The target was a DsrE family protein from Klebsiella pneumoniae, or possibly one domain of it, and the binder was an 81-residue minibinder.

Target sequence: MKLLIQVTCGTENPTKSALAFLLARTAVEEGNTVTLFLAGDGVTLIRDQTIESVVGLGTGKLKEHLDVLLKAGVKIYLST

Starting binder sequence: MKPIKDMTPEERAEFHREFLEDARANPANGIGFGNLDPDAPPPPTPEARAYAKKGVTLFIDVDRLSDEAAEEALEFIKSLR

Computed backbone of the complex, before any changes:
Amino acid sequence: MKLLIQVTCGTENPTKSALAFLLARTAVEEGNTVTLFLAGDGVTLIRDQTIESVVGLGTGKLKEHLDVLLKAGVKIYLST
Amino acid sequence: MKPIKDMTPEERAEFHREFLEDARANPANGIGFGNLDPDAPPPPTPEARAYAKKGVTLFIDVDRLSDEAAEEALEFIKSLR
């Protein structure tokens, strides 16, 4: 299946920010084609100083999810 | 809900159908289709809308997901194998 996952919140909502990356990670681990679309404040989530600090309640660590996405070659788009 | 690993192919197909029907019935939940069901909410950015027209099957707007919808979306994705 082809999935597009979009998030527009940033570090002000760490649970949803991490959730976006968790959903994308889960999808690619299940063998799906996935694109992650970062918009609005979400464009800040991949900064080096930011990726270490985002931990969601029940949705895990953003950096752990991001590392899997990058290793799998998941496309991550930034929008304005 | 029965664990995804314990579902027969028929049970998995029914779960997928119910998930998609619920997403259509509750368009504010932020789950839509790449061929743009007219009753589903559109992707919120012009770039995401343009990308969805290129054949995205399922769109998920994380900011609109309730906690329950997020859990269901995660289970749906796990069932796509």

The site combined the edge of a β-sheet with an adjacent helix. Binder L58, I60 and V62 paired backbone to backbone with target K2, L4 and Q6, while binder L74 and I77 rested on the target helix around L23 and T26. On the other flank, binder T45 hydrogen-bonded to target Q6, and binder E47 and Y51 lay against target F37. All structures and binding changes described here were computed from modelled interfaces, not measured.

Every mutation was made in the binder, and each variant was built from and compared with the current lead, initially the starting design.

For N26V with E47S, the predicted binding verdict was unfavorable. Binder N26 had made no lasting contact, whereas E47 had lain on target F37 and hydrogen-bonded to target S79. Serine may have been too short to do both, but the variant could not be placed reliably on the target, so its contacts were unknown.

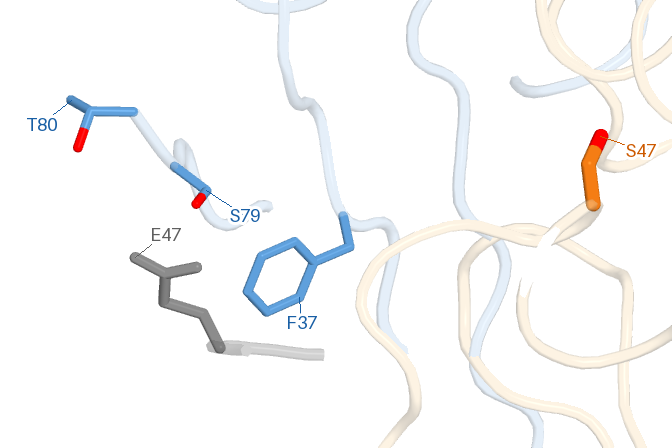
E47S near target F37, S79 and T80, with the variant overlaid on the earlier pose (old side chain gray, new orange, target residues blue). These views use one predicted model apiece and draw its polar contacts as dashes; the text goes by what most predictions agree on, which may be fewer bonds.

E47Q and G55S together yielded a binder predicted to be about equivalent to the current lead, and were not kept. Glutamine retained the contacts with target F37 and S79 and added a hydrogen bond to target T80. Binder S55, like the glycine, only grazed target K2. Reach and hydrogen bonding apparently mattered more at position 47 than negative charge.

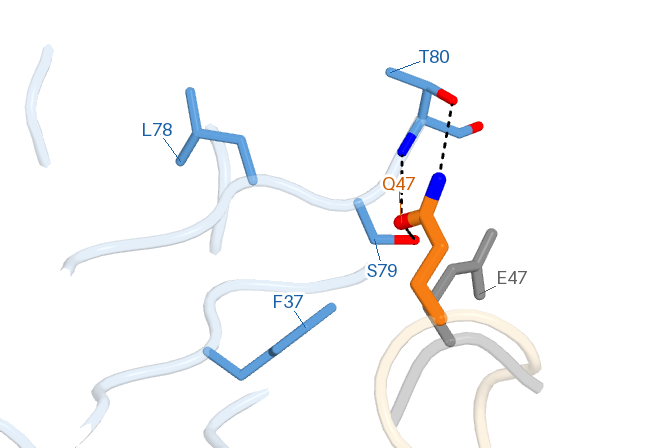
E47Q with target F37, L78, S79 and T80.

The computed outcome of P44V, K54P and T57V was strongly positive for binding, and this variant became the current lead. Binder P54 gained a backbone hydrogen bond to target K2, where lysine had made no stable contact. V44 still touched target Q6, and V57 preserved threonine's contacts with target M1 and K2. Binder T45 and E47 added hydrogen bonds, although Y51 left target L4 and T35. Proline may have stiffened the loop entering the paired strand, but the three contributions could not be separated.

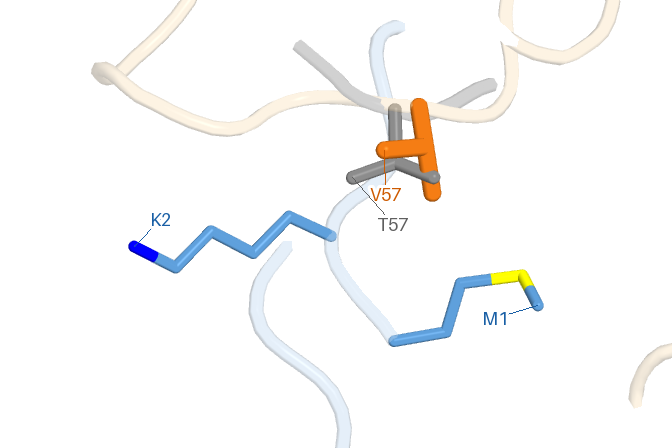
T57V with target M1 and K2.

It seemed that V44L, P54K and S66T left predicted affinity much lower. Binder L44 lost touch with target Q6, the restored lysine lost the backbone bond to target K2, and position 66 stayed uninvolved. Binder T45 also released target Q6, suggesting that changes on either side of the binder's second helix had unseated that flank.

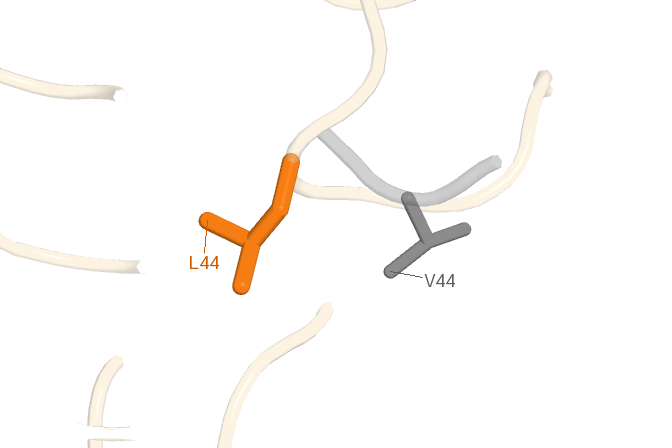
V44L, with the earlier binder overlaid on the new pose and no target residue near enough to draw.

Incorporating T45S and E71R sharply reduced predicted affinity, and no dependable binding mode emerged. Binder T45 had hydrogen-bonded to target Q6, while E71 had no regular partner. Serine keeps the hydroxyl but lacks the methyl group that restricts threonine's conformation, which may have mattered, though an effect of R71 could not be excluded.

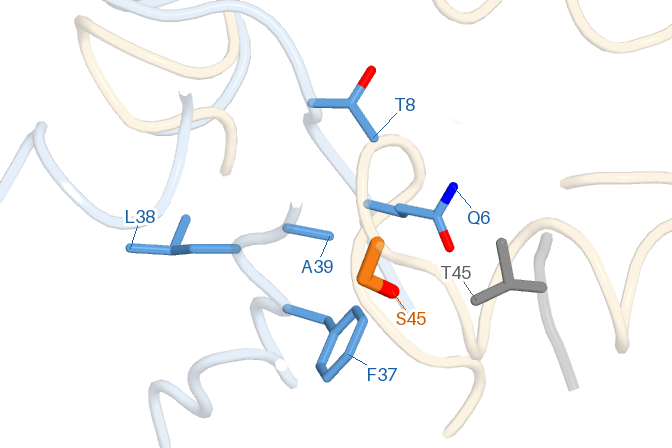
T45S near target Q6, T8 and F37, with the variant overlaid on the earlier pose.

The variant carrying V57L, R64V and R81Y was expected to bind far less tightly than the current lead. Binder V57 had paired with target K2, R64 had brushed target K16, and R81 had formed a salt bridge with target E30. Tyrosine could not replace that charge pair, but the new placement was too uncertain to identify a cause.

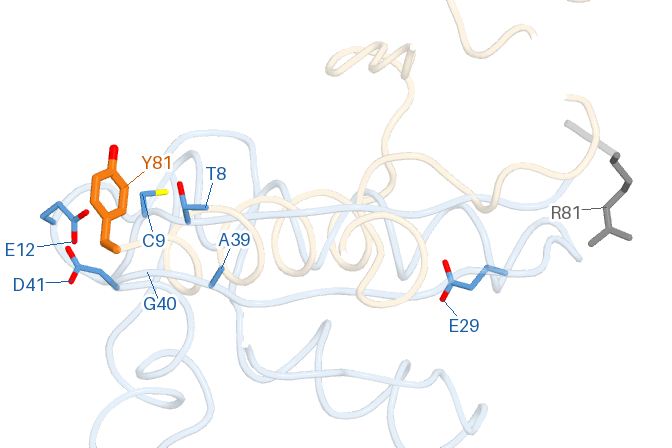
R81Y near target T8, C9, E12 and E29, with the variant overlaid on the earlier pose.

For V44P, T45S and V56R, the computed verdict was strongly unfavorable. Binder positions 44 and 45 both lost target Q6, and E47 lost target S79 and T80. Binder V56 had covered target K2, L3 and L4, whereas arginine merely skimmed K2, whose positive charge may have repelled it.

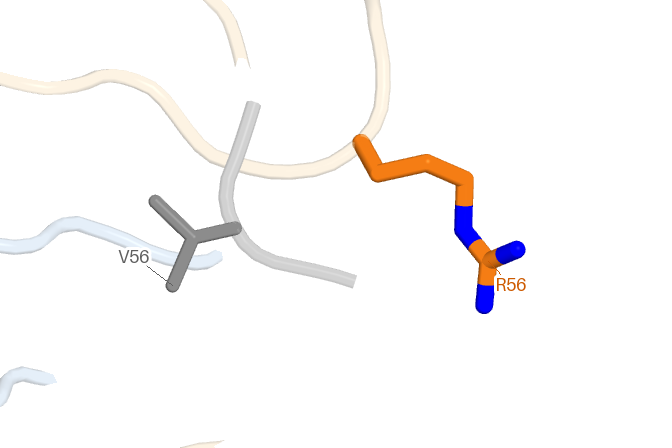
V56R, with the earlier binder overlaid on the new pose and no target residue near enough to draw.

K53E with V56E yielded a binder predicted to be tighter, and both were carried forward. Binder K53 had only grazed target T35 and K75, whereas E53 settled against target K2 and T33. E56 gave up valine's packing and V57 lost its backbone bond to target K2, while binder L20 and F33 reached target M1. A more acidic loop plausibly suited the nearby target lysines, although no salt bridge appeared.

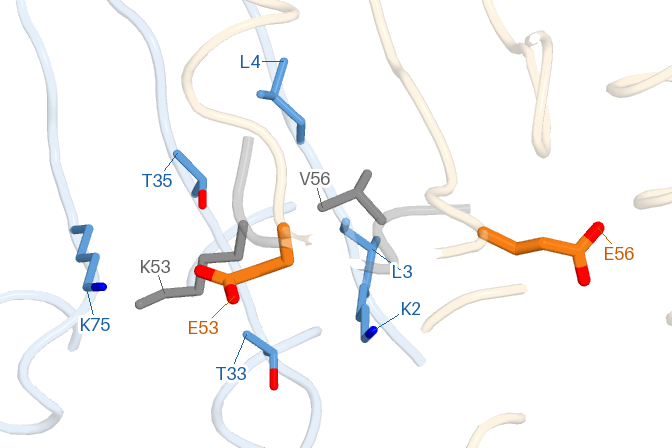
K53E and V56E with target K2, L3, L4, T33, T35 and K75.

Against this new lead, H16Q, E18R and F33Y were computed to be positive for binding, and the variant took its place. Binder positions 16 and 18, in the first helix, made no persistent contact before or after, and Y33 touched target M1 just as phenylalanine had. The contacts did not explain the gain.

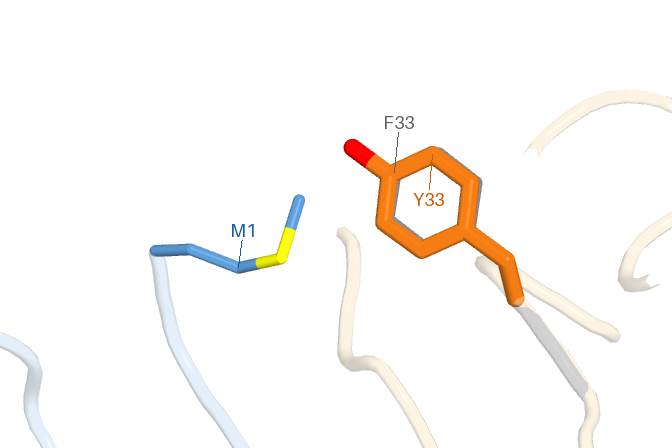
F33Y with target M1.

E47K, Y51L and R81E appeared to leave predicted affinity much lower. Binder K47 lost glutamate's contacts with target F37, S79 and T80. L51 kept target Y77 but no longer reached F37, and E81 brought a negative charge close to target E30. Each was a plausible liability, and a new salt bridge between binder E53 and target K75 did not compensate.

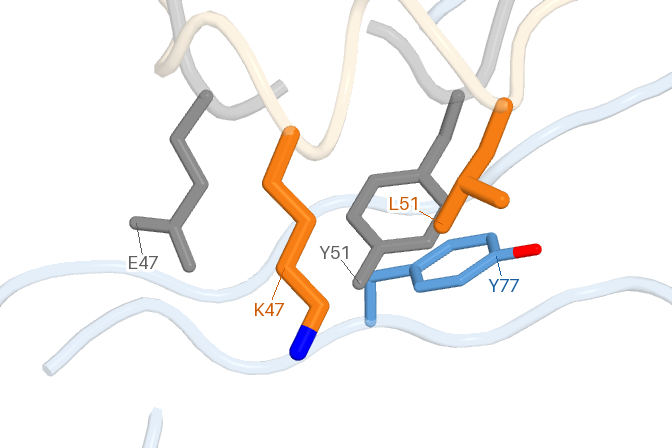
E47K and Y51L with target Y77, the earlier binder overlaid on the new pose.

Introducing T45Q, E53L and G55S greatly reduced modelled affinity. Binder S55 gained a hydrogen bond to target K2, but Q45 lost target Q6, and L53 lost target K2 and T33. Since G55S had been part of a neutral variant earlier, suspicion fell on the longer side chain at 45 and the removal of the acid at 53.

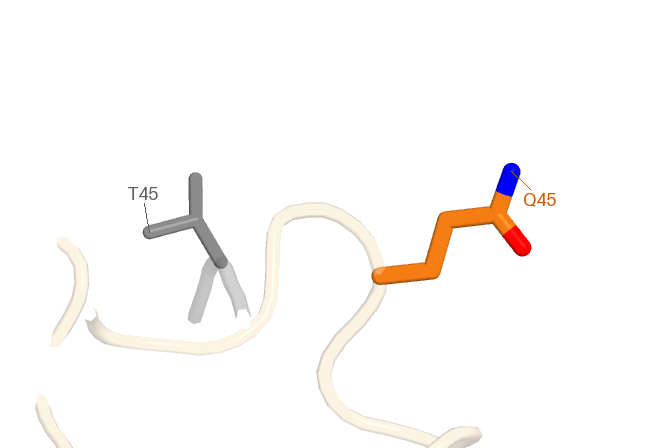
T45Q, with the earlier binder overlaid on the new pose and no target residue near enough to draw.

The Y51T, V62M and D63V variant was predicted to bind less tightly. Binder T51 still met target F37 and Y77, and M62 extended valine's packing to target I5 and L23. However, D63 had hydrogen-bonded to target T8, C9 and K16, and V63 scarcely reached that region. The added nonpolar contact apparently could not repay the loss of this polar network.

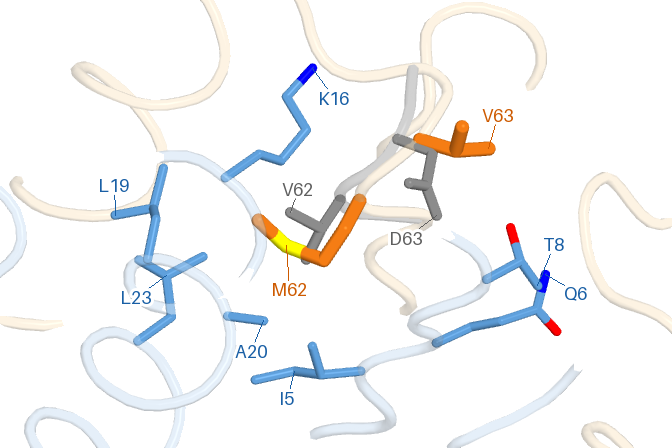
V62M and D63V with target I5, Q6, T8, K16, L19, A20 and L23.

For P54E, E56Y and L65Q, the predicted verdict was strongly unfavorable, with no trustworthy complex to inspect. Binder P54 and L65 had made backbone hydrogen bonds to target K2 and K16, respectively, and E56 had lain just within reach of K2. Proline's rigidity may have been missed, as may the charge at 56.

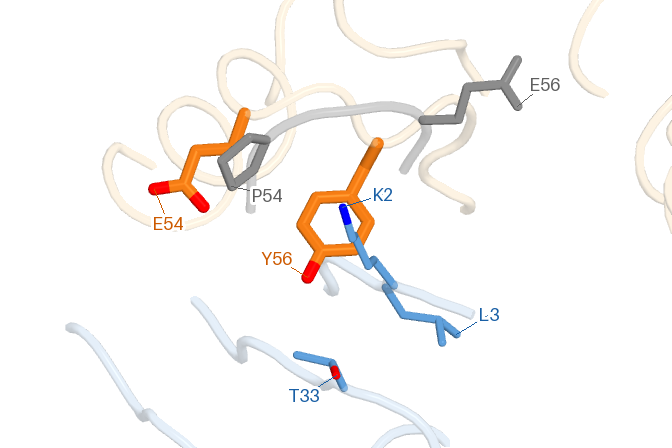
E56Y and P54E near target K2, L3 and T33, with the variant overlaid on the earlier pose.

L20I, A48G and E53T yielded a much looser binder in the model. Binder I20 lost target M1, and T53 lost target K2 and T33. G48 exchanged alanine's contact with target F37 for a backbone bond to target S79, while binder V44 and T45 came away from target Q6. Glycine tends to destabilize helices and may have let this segment shift.

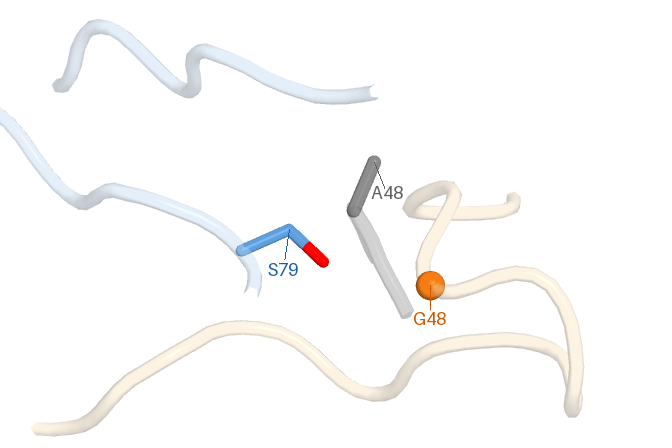
A48G with target S79, the earlier binder overlaid on the new pose.

The computed outcome of E47K, Y51V and L58F was strongly negative for binding. Binder V51 and F58 retained their predecessors' partners, including the strand pairing of 58 with target K2 and L4. K47 touched target F37 but no longer bonded to S79 or T80. Lysine had now missed those bonds in both variants containing it, suggesting that the position needed a hydrogen-bond acceptor, which glutamate and glutamine both supply.

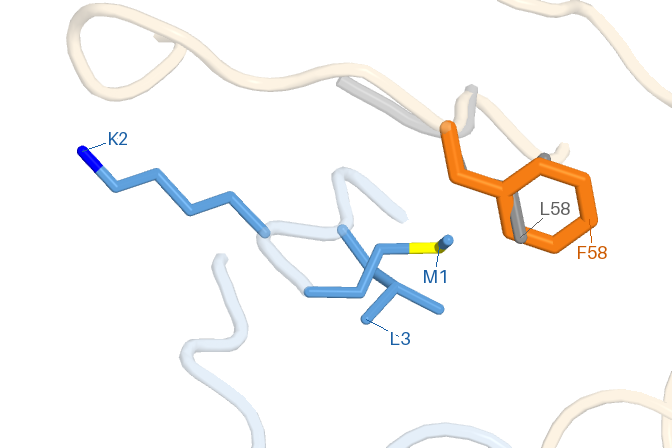
L58F with target M1, K2 and L3.

L58V, D61L and L80I seemed to leave predicted affinity far lower. Binder V58 still paired with target K2 and L4, I80 still met target M1 and N32, and L61 pressed against target Q6, which aspartate had only grazed. Meanwhile, binder V44 lost its packing and T45 its backbone bond at that glutamine. The new leucine may have displaced them, although it was never tested alone.

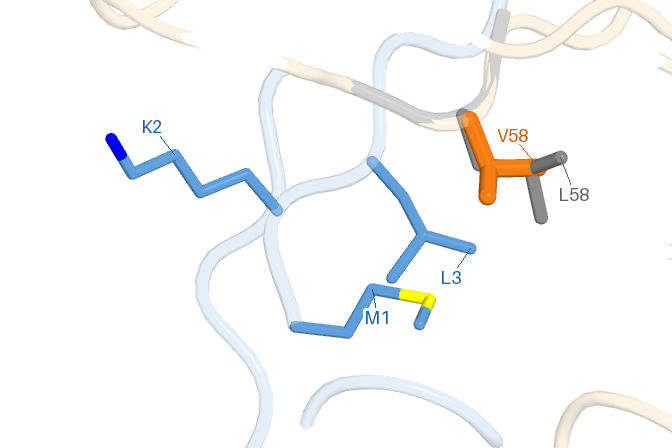
L58V with target M1, K2 and L3.

Incorporating V57T and D63G reduced predicted affinity. Binder T57 lay on target K2 and L3 as valine had. G63 surrendered the hydrogen bonds to target T8, C9 and K16, and neighboring binder V62 lost its own bond to K16. Together with the valine result at 63, this suggested that aspartate helped secure the far end of the paired strand.

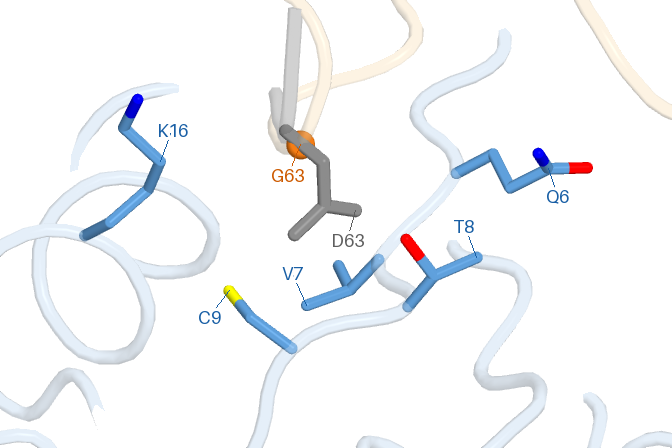
D63G with target Q6, V7, T8, C9 and K16.

The variant with V57Y and L65E was expected to bind much less tightly. Binder Y57 added target L4 to valine's contacts, and E65 preserved the backbone bond to target K16. Elsewhere, binder E53 lost target K2 and T33, and D63 lost its bond to target K16. The larger ring may have crowded the adjacent loop, though these shifts only partly explained so large a decline.

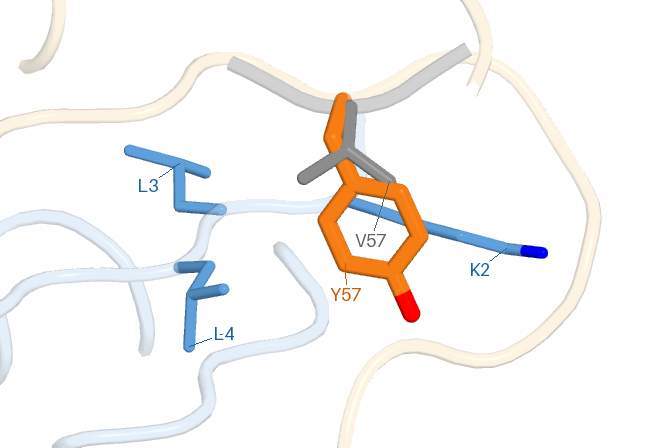
V57Y with target K2, L3 and L4.

The best design overall was therefore the lead established by H16Q, E18R and F33Y, which also carried P44V, K53E, K54P, V56E and T57V. It was predicted to bind far better than the starting design, with a confidently modelled interface.

Final binder sequence: MKPIKDMTPEERAEFQRRFLEDARANPANGIGYGNLDPDAPPPVTPEARAYAEPGEVLFIDVDRLSDEAAEEALEFIKSLR

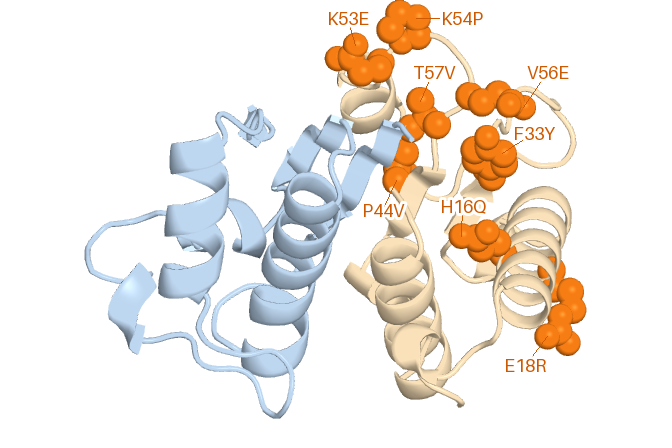
The final complex, with the target pale blue, the binder pale orange and side chains that differ from the start as orange spheres.

The predictions favored a binder that extended the target's sheet, with L58, I60 and V62 pairing along target K2, L4 and Q6. Nonpolar binder L74 and I77 covered the target helix around L23 and T26, while L20, Y33, F76 and L80 gathered around target M1. Polar anchors flanked the strand: threonine at binder 45 for target Q6, glutamate or glutamine at 47 for target S79 and T80, and aspartate at 63 for target T8 and C9. The preferred design also had compact valines at 44 and 57, alanine at 48 and tyrosine at 51 against target F37, and a loop of E53, P54 and E56 beside target K2.

The predictions disfavored variants that replaced those polar anchors with side chains of different reach or chemistry, removed P54, enlarged 44 or 57, or placed like charges near target K2 or E30. Because mutations always came in groups, these preferences remained inferences, but added contacts generally failed to help when the hydrogen bonds flanking the strand were lost.